# Designing a minibinder against an actinomycete MGH1-like glycoside hydrolase domain

The binder covers a surface of the mannosylglycerate hydrolase MGH1-like domain where helices rich in leucine and aromatic side chains meet loops bearing polar and charged groups. The starting design, 89 residues long, faces it with its second and third helices and the loop between them. All structures and binding effects here are computed, not measured in a laboratory.

Target sequence: MRLLEGPRFCGHPDLRYALVPSTSPVSRDFRPREYWRGPVWPVLTWLFCWAFERRGWSERAFLLRQEGLRQAGDGSFAEYYEPFTGEPLGSMQQSWTAAAVLDWLG

Starting binder sequence: MSKKDKIKKEIEKLIKEIRRLVEKIIKAAKKGGKKDDEEAMAQALEVAAFAKEAKRAAEESDDEDKAELAVLIMEAALDFFEDQKKKLQ

A model of the two together, with the target as the first chain:
């Protein structure tokens, strides 16, 4: 939990949004445009928001959800996003991403 | 035992529990046959696919942070599956 909010993940200063990259930006394996090697996946953001709420961490869940909404604000609803620039990657108008955004607006 | 070995054992434990819980969700959803039951099954399968991808990514790397992320994803998935199982009752 502290790991996710620290500088290796959500707290990394170069992130466009304070979200969880699929690989830490300080890792040798980090590749910011490659699938599971760095990009931020809205489905994973949604899952962590859900888990935080279930554990009673509503303020943390709210902050993460708000960052997820900011990321999707361009309407791309991408499968995943480049973590430093916010560039949409993968499939556009991904149904899971759209469902997550609708749930967050709800 | 090293930190890496402890995390690897935890991943193996979590993936077994994920399989067990997802199998129960699938059985319950098929018996119900309702639209909400089908949606719960579809969500469980998608979340399970992401947990398996996180496990695969951790296995391909010596990065302890990636392995720790996989554990966190799997724990969140288990919490989600427990809730889904309750909704199917």
């Amino acid at each position: 939990m502290r790991l996710l909010e620290g500088p290796r993940f959500c707290g990394h200063p170069d992130l466009r949004y304070a979200l969880v990259p699929s690989t830490s930006p300080v890792s040798r394996d980090f590749r910011p445009r490659e699938y599971w090697r760095g990009p931020v996946w809205p489905v994973l953001t949604w899952l962590f928001c859900w888990a935080f709420e279930r554990r009673g961490w509503s303020e943390r869940a709210f902050l993460l959800r708000q960052e997820g909404l900011r990321q999707a604000g361009d309407g791309s609803f991408a499968e995943y996003y480049e973590p430093f620039t916010g560039e949409p990657l993968g499939s556009m108008q991904q149904s899971w991403t759209a469902a997550a955004v609708l749930d967050w607006l709800g | 035992m090293s930190k890496k070995d402890k995390i690897k054992k935890e991943i193996e434990k979590l993936i077994k529990e994920i399989r067990r819980l997802v199998e129960k969700i699938i059985k319950a959803a098929k018996k119900g046959g309702k639209k909400d039951d089908e949606e719960a099954m579809a969500q469980a399968l998608e979340v399970a696919a992401f947990a398996k991808e996180a496990k695969r990514a951790a296995e391909e790397s010596d990065d302890e942070d990636k392995a720790e992320l996989a554990v966190l994803i799997m724990e969140a998935a288990l919490d989600f599956f427990e809730d889904q199982k309750k909704k199917l009752q």

Each step changes the baseline, meaning the best design so far. Changes are always in the binder, and target residues are identified as such.

Step 1. The predicted binding call for A54V with D83R is a large loss. The variant has no reliable pose. In the baseline, A54 on helix 2 grazes target W36, and D83 on helix 3 rests on target W50. Valine adds branched bulk and arginine reverses a charge, but their effects cannot be separated, and the starting design stays.

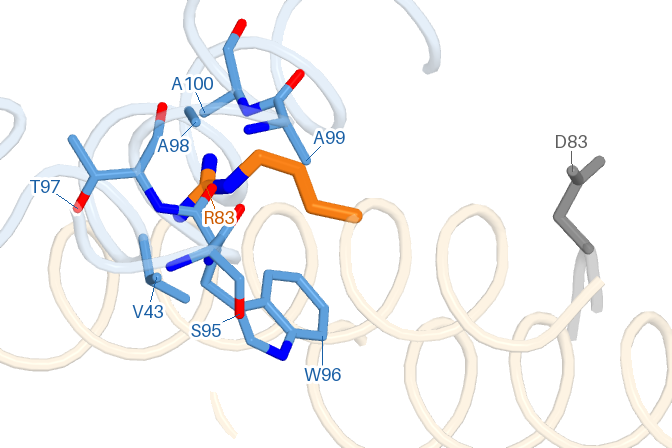
D83R laid onto the baseline's pose near target V43, S95 and W96, with the old side chain gray, the new one orange and target residues blue. These views use one predicted model apiece and draw its polar contacts as dashes; only those that persist from model to model count as bonds in the text.

Step 2. Carrying E46M, L72I, A76D and D79E, the binder is predicted to fall far short of the baseline. No dependable pose emerges, and the set is dropped. E46 on helix 2 lies against target W96; on helix 3, L72 meets target L4 and F48, and D79 pairs with target R54 and R55. One plausible culprit is A76D, which puts a charge where alanine touches the nonpolar target L47 and F48.

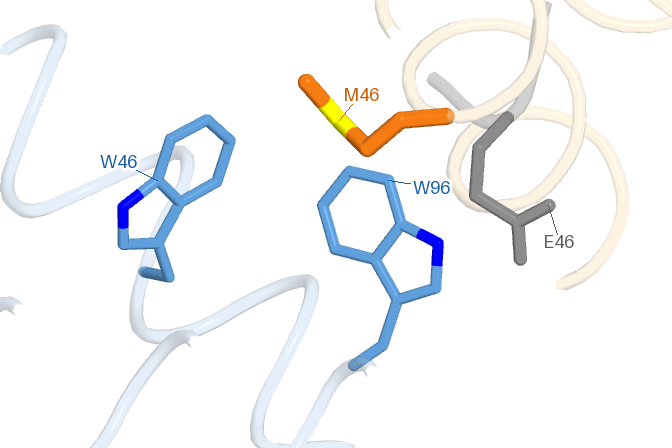
E46M laid onto the baseline's pose beside target W46 and W96.

Step 3. E46M with K66N reads as a probable gain in predicted affinity. Methionine keeps the contact with target W96 and adds target V43, nonpolar neighbors that should suit it better than glutamate. Early in helix 3, N66 trades lysine's hydrogen bond to target T23 for bonds to target S27 and the S24 backbone. Binder E60 and D63 also gain salt bridges to target R37 and R8, respectively. Neither change can be credited alone, and both enter the baseline.

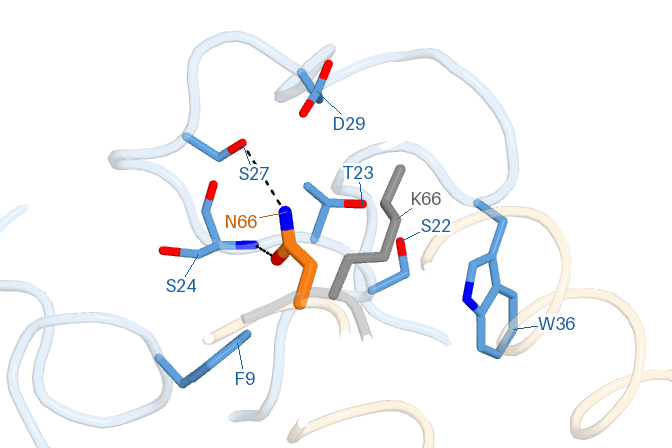
K66N among target T23, S24, S27 and D29.

Step 4. I73M greatly weakens predicted binding. Isoleucine, in the middle of helix 3, sits against target L44 and F48, while methionine keeps only L44. Binder F50 also loses target L44. Both side chains are hydrophobic, so the compact, branched shape of isoleucine is probably what matters, and I73 stays.

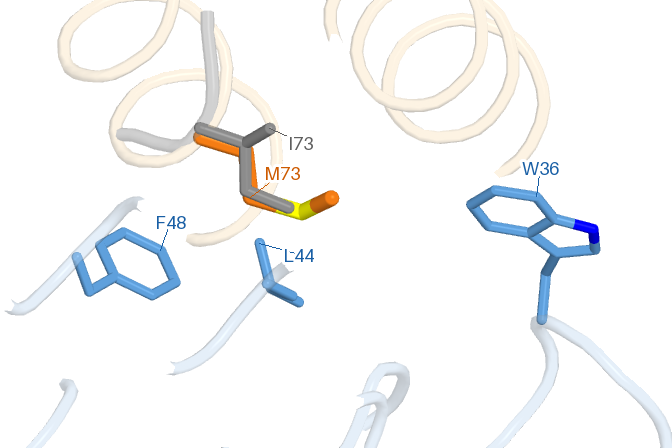
I73M beside target W36, L44 and F48.

Step 5. If E60A, D65E, N66T and D79H are made, the binder is expected to bind worse. A60, at the end of helix 2, cannot pair with target R37. On helix 3, E65 keeps the salt bridge to target R8 but leaves target L3, T66 lacks asparagine's hydrogen bonds to target S24 and S27, and H79 gives up the bridges to target R54 and R55. This combined loss of polar contacts may explain the result, and none of the changes is kept.

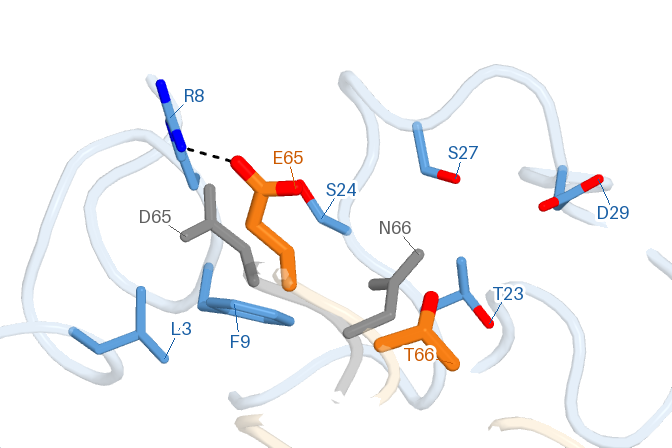
D65E and N66T with target L3, R8, F9, T23, S24 and S27.

Step 6. For E60A, D65E, L72V and F80Y, the computed call is a large loss. The bridge to target R37 goes again, and E65 holds target R8 but loses L3 and F9. The shorter V72 shifts from target L4 to M1 and F48, while Y80, late in helix 3, stays on target W46 and W50 and adds L47. Binder F50 and L69 lose target L44 and F48, respectively, suggesting a poorer hydrophobic fit. The baseline stands.

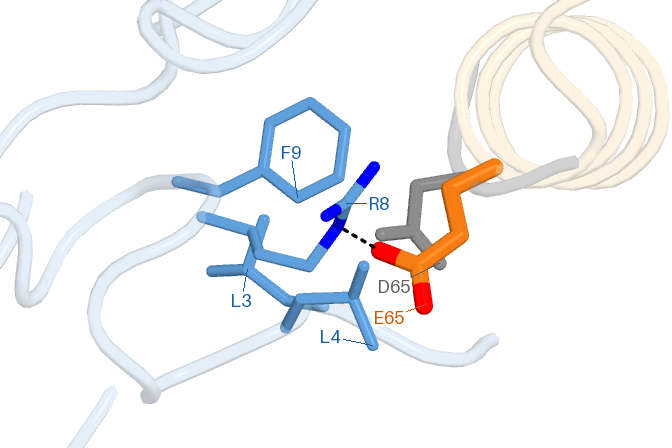
D65E near target L3, L4, R8 and F9.

Step 7. A binder with R56Y, E60M, N66Y and D79F underperforms the baseline by a wide predicted margin. It has no trustworthy pose and is set aside. R56 on helix 2 has no steady contact to lose, but the other changes put bulky, less polar side chains in place of groups that bond to target R37, S24, S27, R54 and R55. Which matters most is unknown.

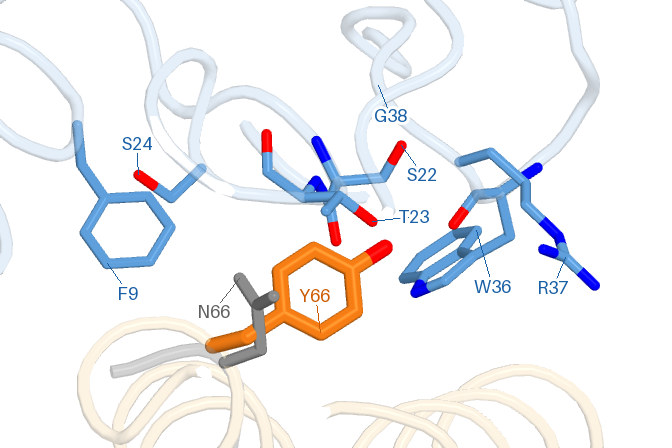
N66Y laid onto the baseline's pose near target S22, T23, S24 and W36.

Step 8. E60A alone probably makes no real difference to predicted affinity. The salt bridge to target R37 disappears, and alanine only brushes target D29. That bridge therefore appears dispensable, and the losses in steps 5 and 6 more likely involve the other changes. With no gain, E60 remains.

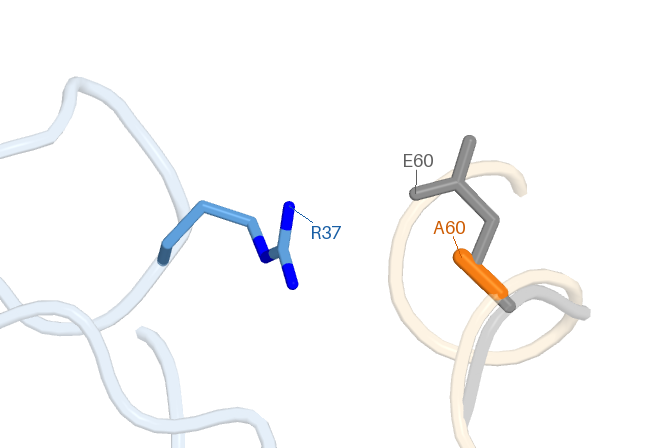
E60A next to target R37.

Step 9. A54Y weakens binding in the prediction. Alanine lightly touches target W36, whereas tyrosine reaches to target S22. Meanwhile binder E53 leaves target Y35, and D79 loses its bridge to target R55. The large ring may nudge the binder out of place, and A54 is retained.

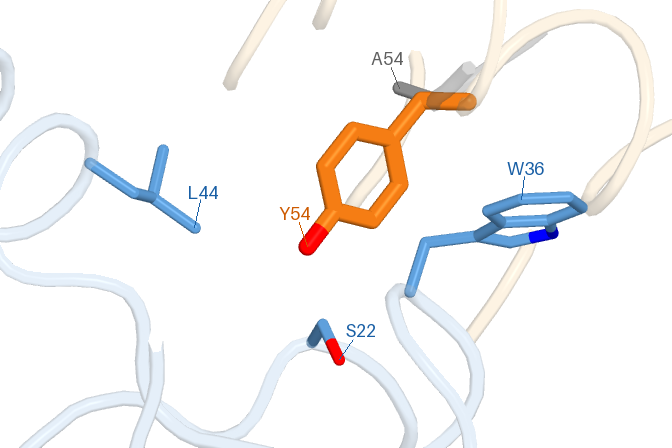
A54Y among target S22, W36 and L44.

Step 10. With F50M, the binder is expected to bind far better. Phenylalanine, midway along helix 2, contacts target W36, W41, V43 and L44; methionine exchanges W41 for L47 and keeps the rest. Binder A42 now reaches target W96 and M46 reaches target W46, although D79 loses target R55. A flexible hydrophobic chain seems to let the helix settle better than a rigid ring does. F50M joins the baseline.

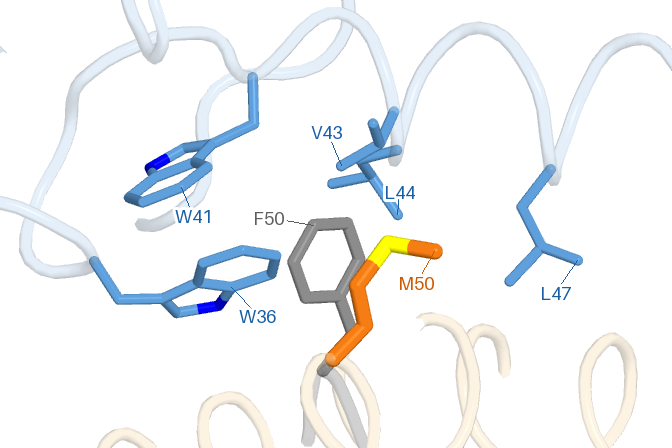
F50M among target W36, W41, V43, L44 and L47.

Step 11. The call for A42I with A57L is a large predicted loss. These alanines lie toward opposite ends of helix 2, A42 against target W96 and A57 just touching target W36 and R37. Neither larger replacement makes a steady contact, and binder S61 and D62 lose contacts with target D29. Extra bulk at one or both sites may displace the helix, so the alanines stay.

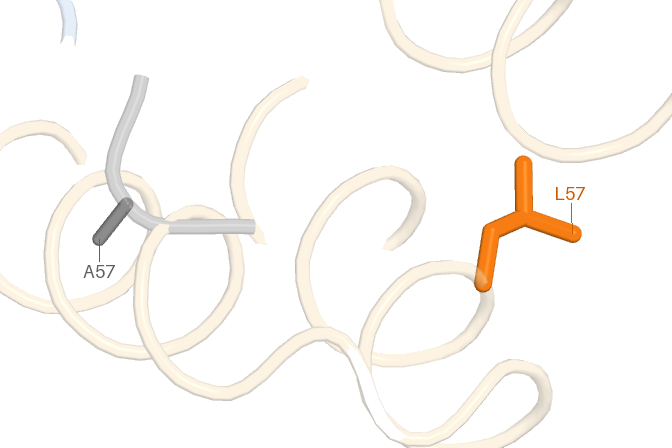
A57L, with the old binder laid onto the new pose and no target residue close enough to draw.

Step 12. The binder carrying A42G roughly matches the baseline in modelled binding. Without the methyl group, the contact with target W96 becomes faint, which suggests that it contributes little. Glycine is not adopted.

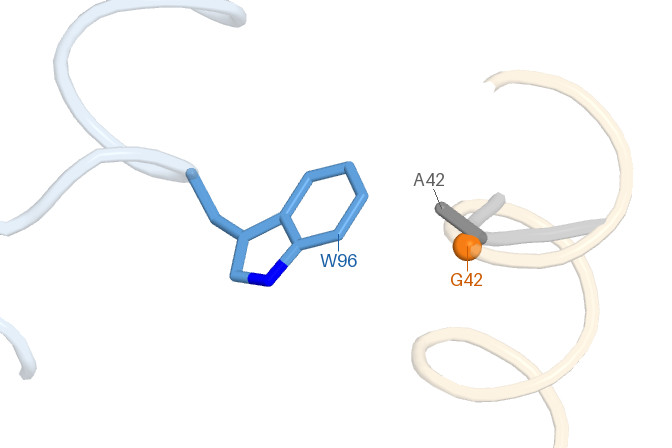
A42G beside target W96.

Step 13. I7K, V22A, E53G and A77S together read as a likely loss in computed affinity. Positions 7 and 22, on helix 1, make no steady target contact before or after, and position 77 on helix 3 grazes target L47 either way. G53 gives up glutamate's packing against target Y35 and most of it against W36. That could explain the drop, but so could a less stable fold, since glycine favors helices poorly and helix 1 loses hydrophobic bulk. The set is discarded.

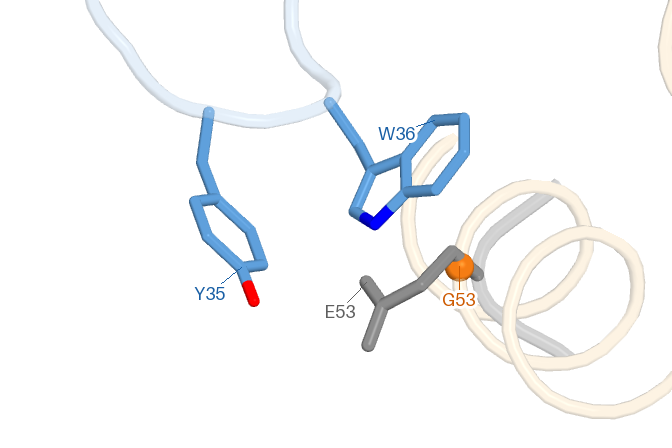
E53G next to target Y35 and W36.

Step 14. L72F leaves predicted binding essentially unchanged. Phenylalanine keeps leucine's contacts with target L4 and F48 and adds target L3. This part of the interface seems to have room for a larger hydrophobic group without rewarding it, and L72 stays.

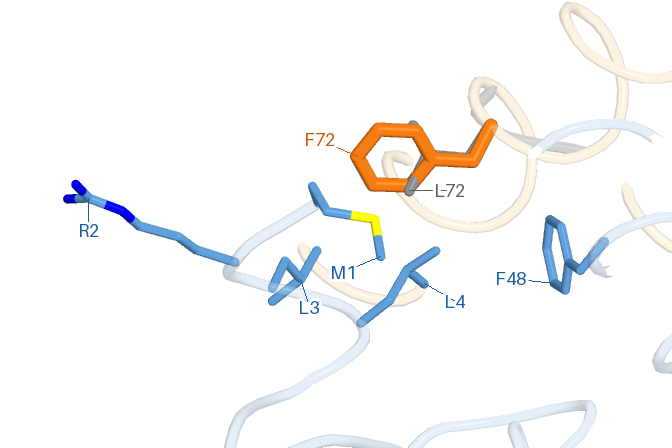
L72F among target L3, L4 and F48.

Step 15. If E60L and A76Q are made, the binder is predicted to bind about equally well. L60 lies against target R37 instead of forming a salt bridge. Q76 keeps target L47, adds target M1, F48 and A51, and hydrogen-bonds to target R55. Binder A42 and V47, however, lose target W96 and L47, respectively, which may offset those additions. Neither change is carried forward.

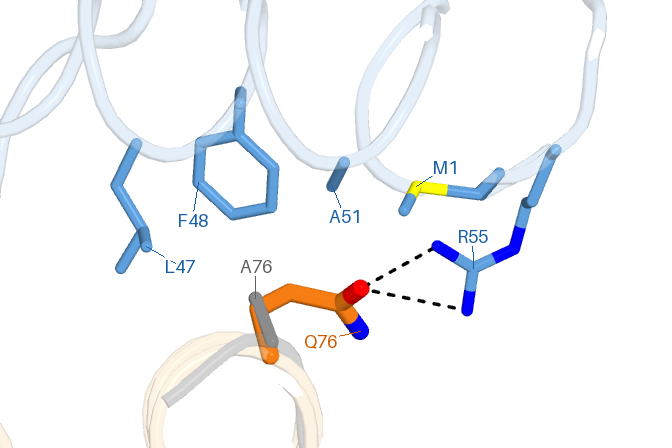
A76Q with target M1, L47, F48, A51 and R55.

Step 16. The computed verdict on S61L, L69R, I73L and A76F is a large loss. The variant cannot be placed with confidence and is dropped. Leucine at loop position 61 cannot make serine's hydrogen bond to target D29, and arginine brings charge to where L69 on helix 3 meets target F9, S22 and F48. The other changes reshape the side chains facing target L44, L47 and F48. Any of these could contribute.

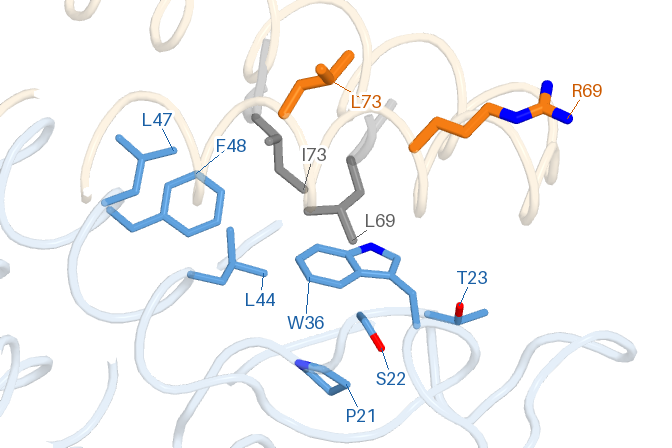
L69R and I73L laid onto the baseline's pose near target S22, L44, L47 and F48.

Step 17. With A57S and E68Q, the binder performs about as well as the baseline in the prediction. Serine lightly touches target S22, T23 and W36, much as alanine does target W36 and R37. Q68 on helix 3 rests on target L3 like glutamate, so the charge seems unnecessary there. The baseline is unchanged.

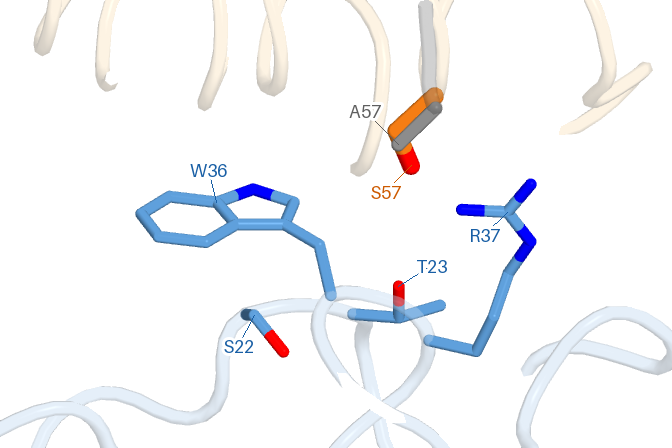
A57S near target S22, T23, W36 and R37.

Step 18. A42G, A57D, L69E and F80D probably bring a large loss in predicted affinity. No reliable pose is found, and none is kept. A42G alone is tolerated in step 12, which points toward the new acids. E69 and D80 replace hydrophobic side chains lying against target F9 and F48 and target W46 and W50, respectively, where burying a charge should be costly. D57 adds another charge near target W36.

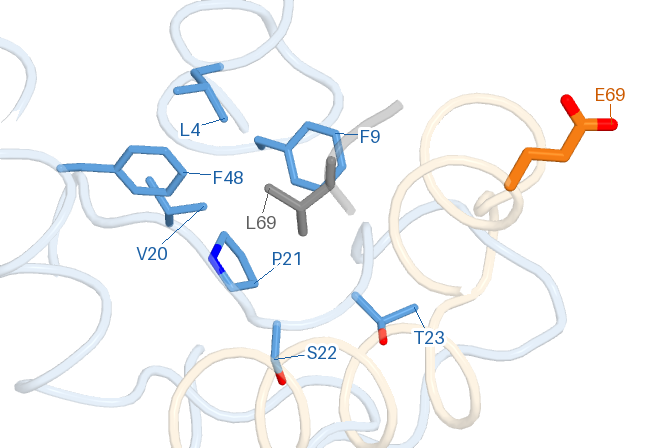
L69E laid onto the baseline's pose among target F9, V20, S22 and F48.

Step 19. A54S, R56K, K85L and K86Q together strengthen predicted binding. S54 grazes target W36 as alanine does, and positions 85 and 86, at the end of helix 3, have no steady target contact before or after. R56 sits close to the like-charged target R37, whereas K56 only brushes it. Binder A57 settles onto target R37, while D79 loses its bridge to target R54. Reduced repulsion may help, though lysine is also positive and the contacts do not clearly explain the gain. All the changes enter the baseline.

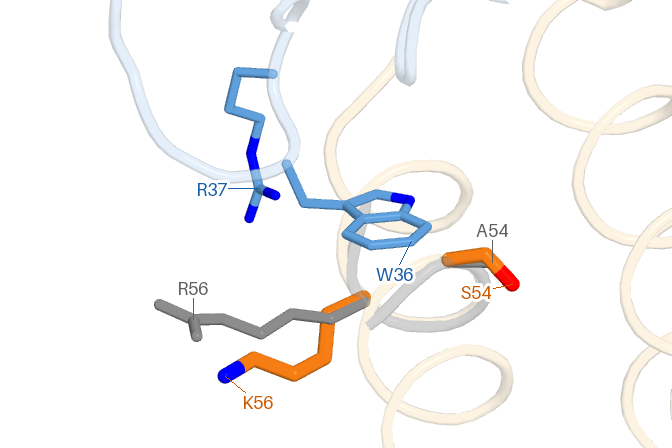
R56K and A54S beside target W36 and R37.

The step 19 design is the best overall, carrying E46M, F50M, A54S, R56K, K66N, K85L and K86Q. It is predicted to bind far better than the start, with a confidently modelled interface.

Final binder sequence: MSKKDKIKKEIEKLIKEIRRLVEKIIKAAKKGGKKDDEEAMAQALMVAAMAKESKKAAEESDDEDNAELAVLIMEAALDFFEDQLQKLQ

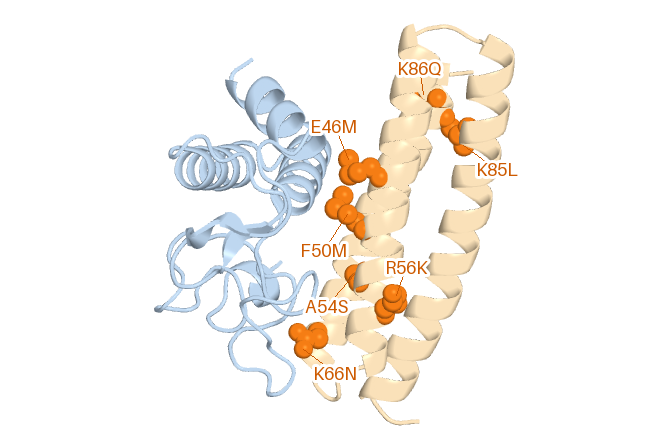
The final complex, with the target pale blue, the binder pale orange and side chains that differ from the start as orange spheres.

The predictions favor a well-fitted hydrophobic center against target W36, V43, L44, L47 and F48. On the binder, that means flexible methionine at 50 and branched isoleucine at 73, the clearest preferences from single changes. Around them, the best design has M46 against target V43, W46 and W96, L69 against target F9 and F48, and F80 against target W46 and W50. Position 72 accepts leucine or phenylalanine.

Toward the target's loops, the favored design uses short polar side chains: binder S61 to target D29, D65 to target R8, and N66 to target S24 and S27. Binder E53 also lies against target Y35 and W36. These assignments are less certain, since none is changed alone. The salt bridge from binder E60 appears optional, and predicted binding improves even as those from D79 disappear.

The predictions favor keeping binder position 54 small, and probably 42 and 57 too. They argue against methionine at 73 and, from combined changes only, against charges at 69, 76 and 80, where the binder meets the target's nonpolar surface.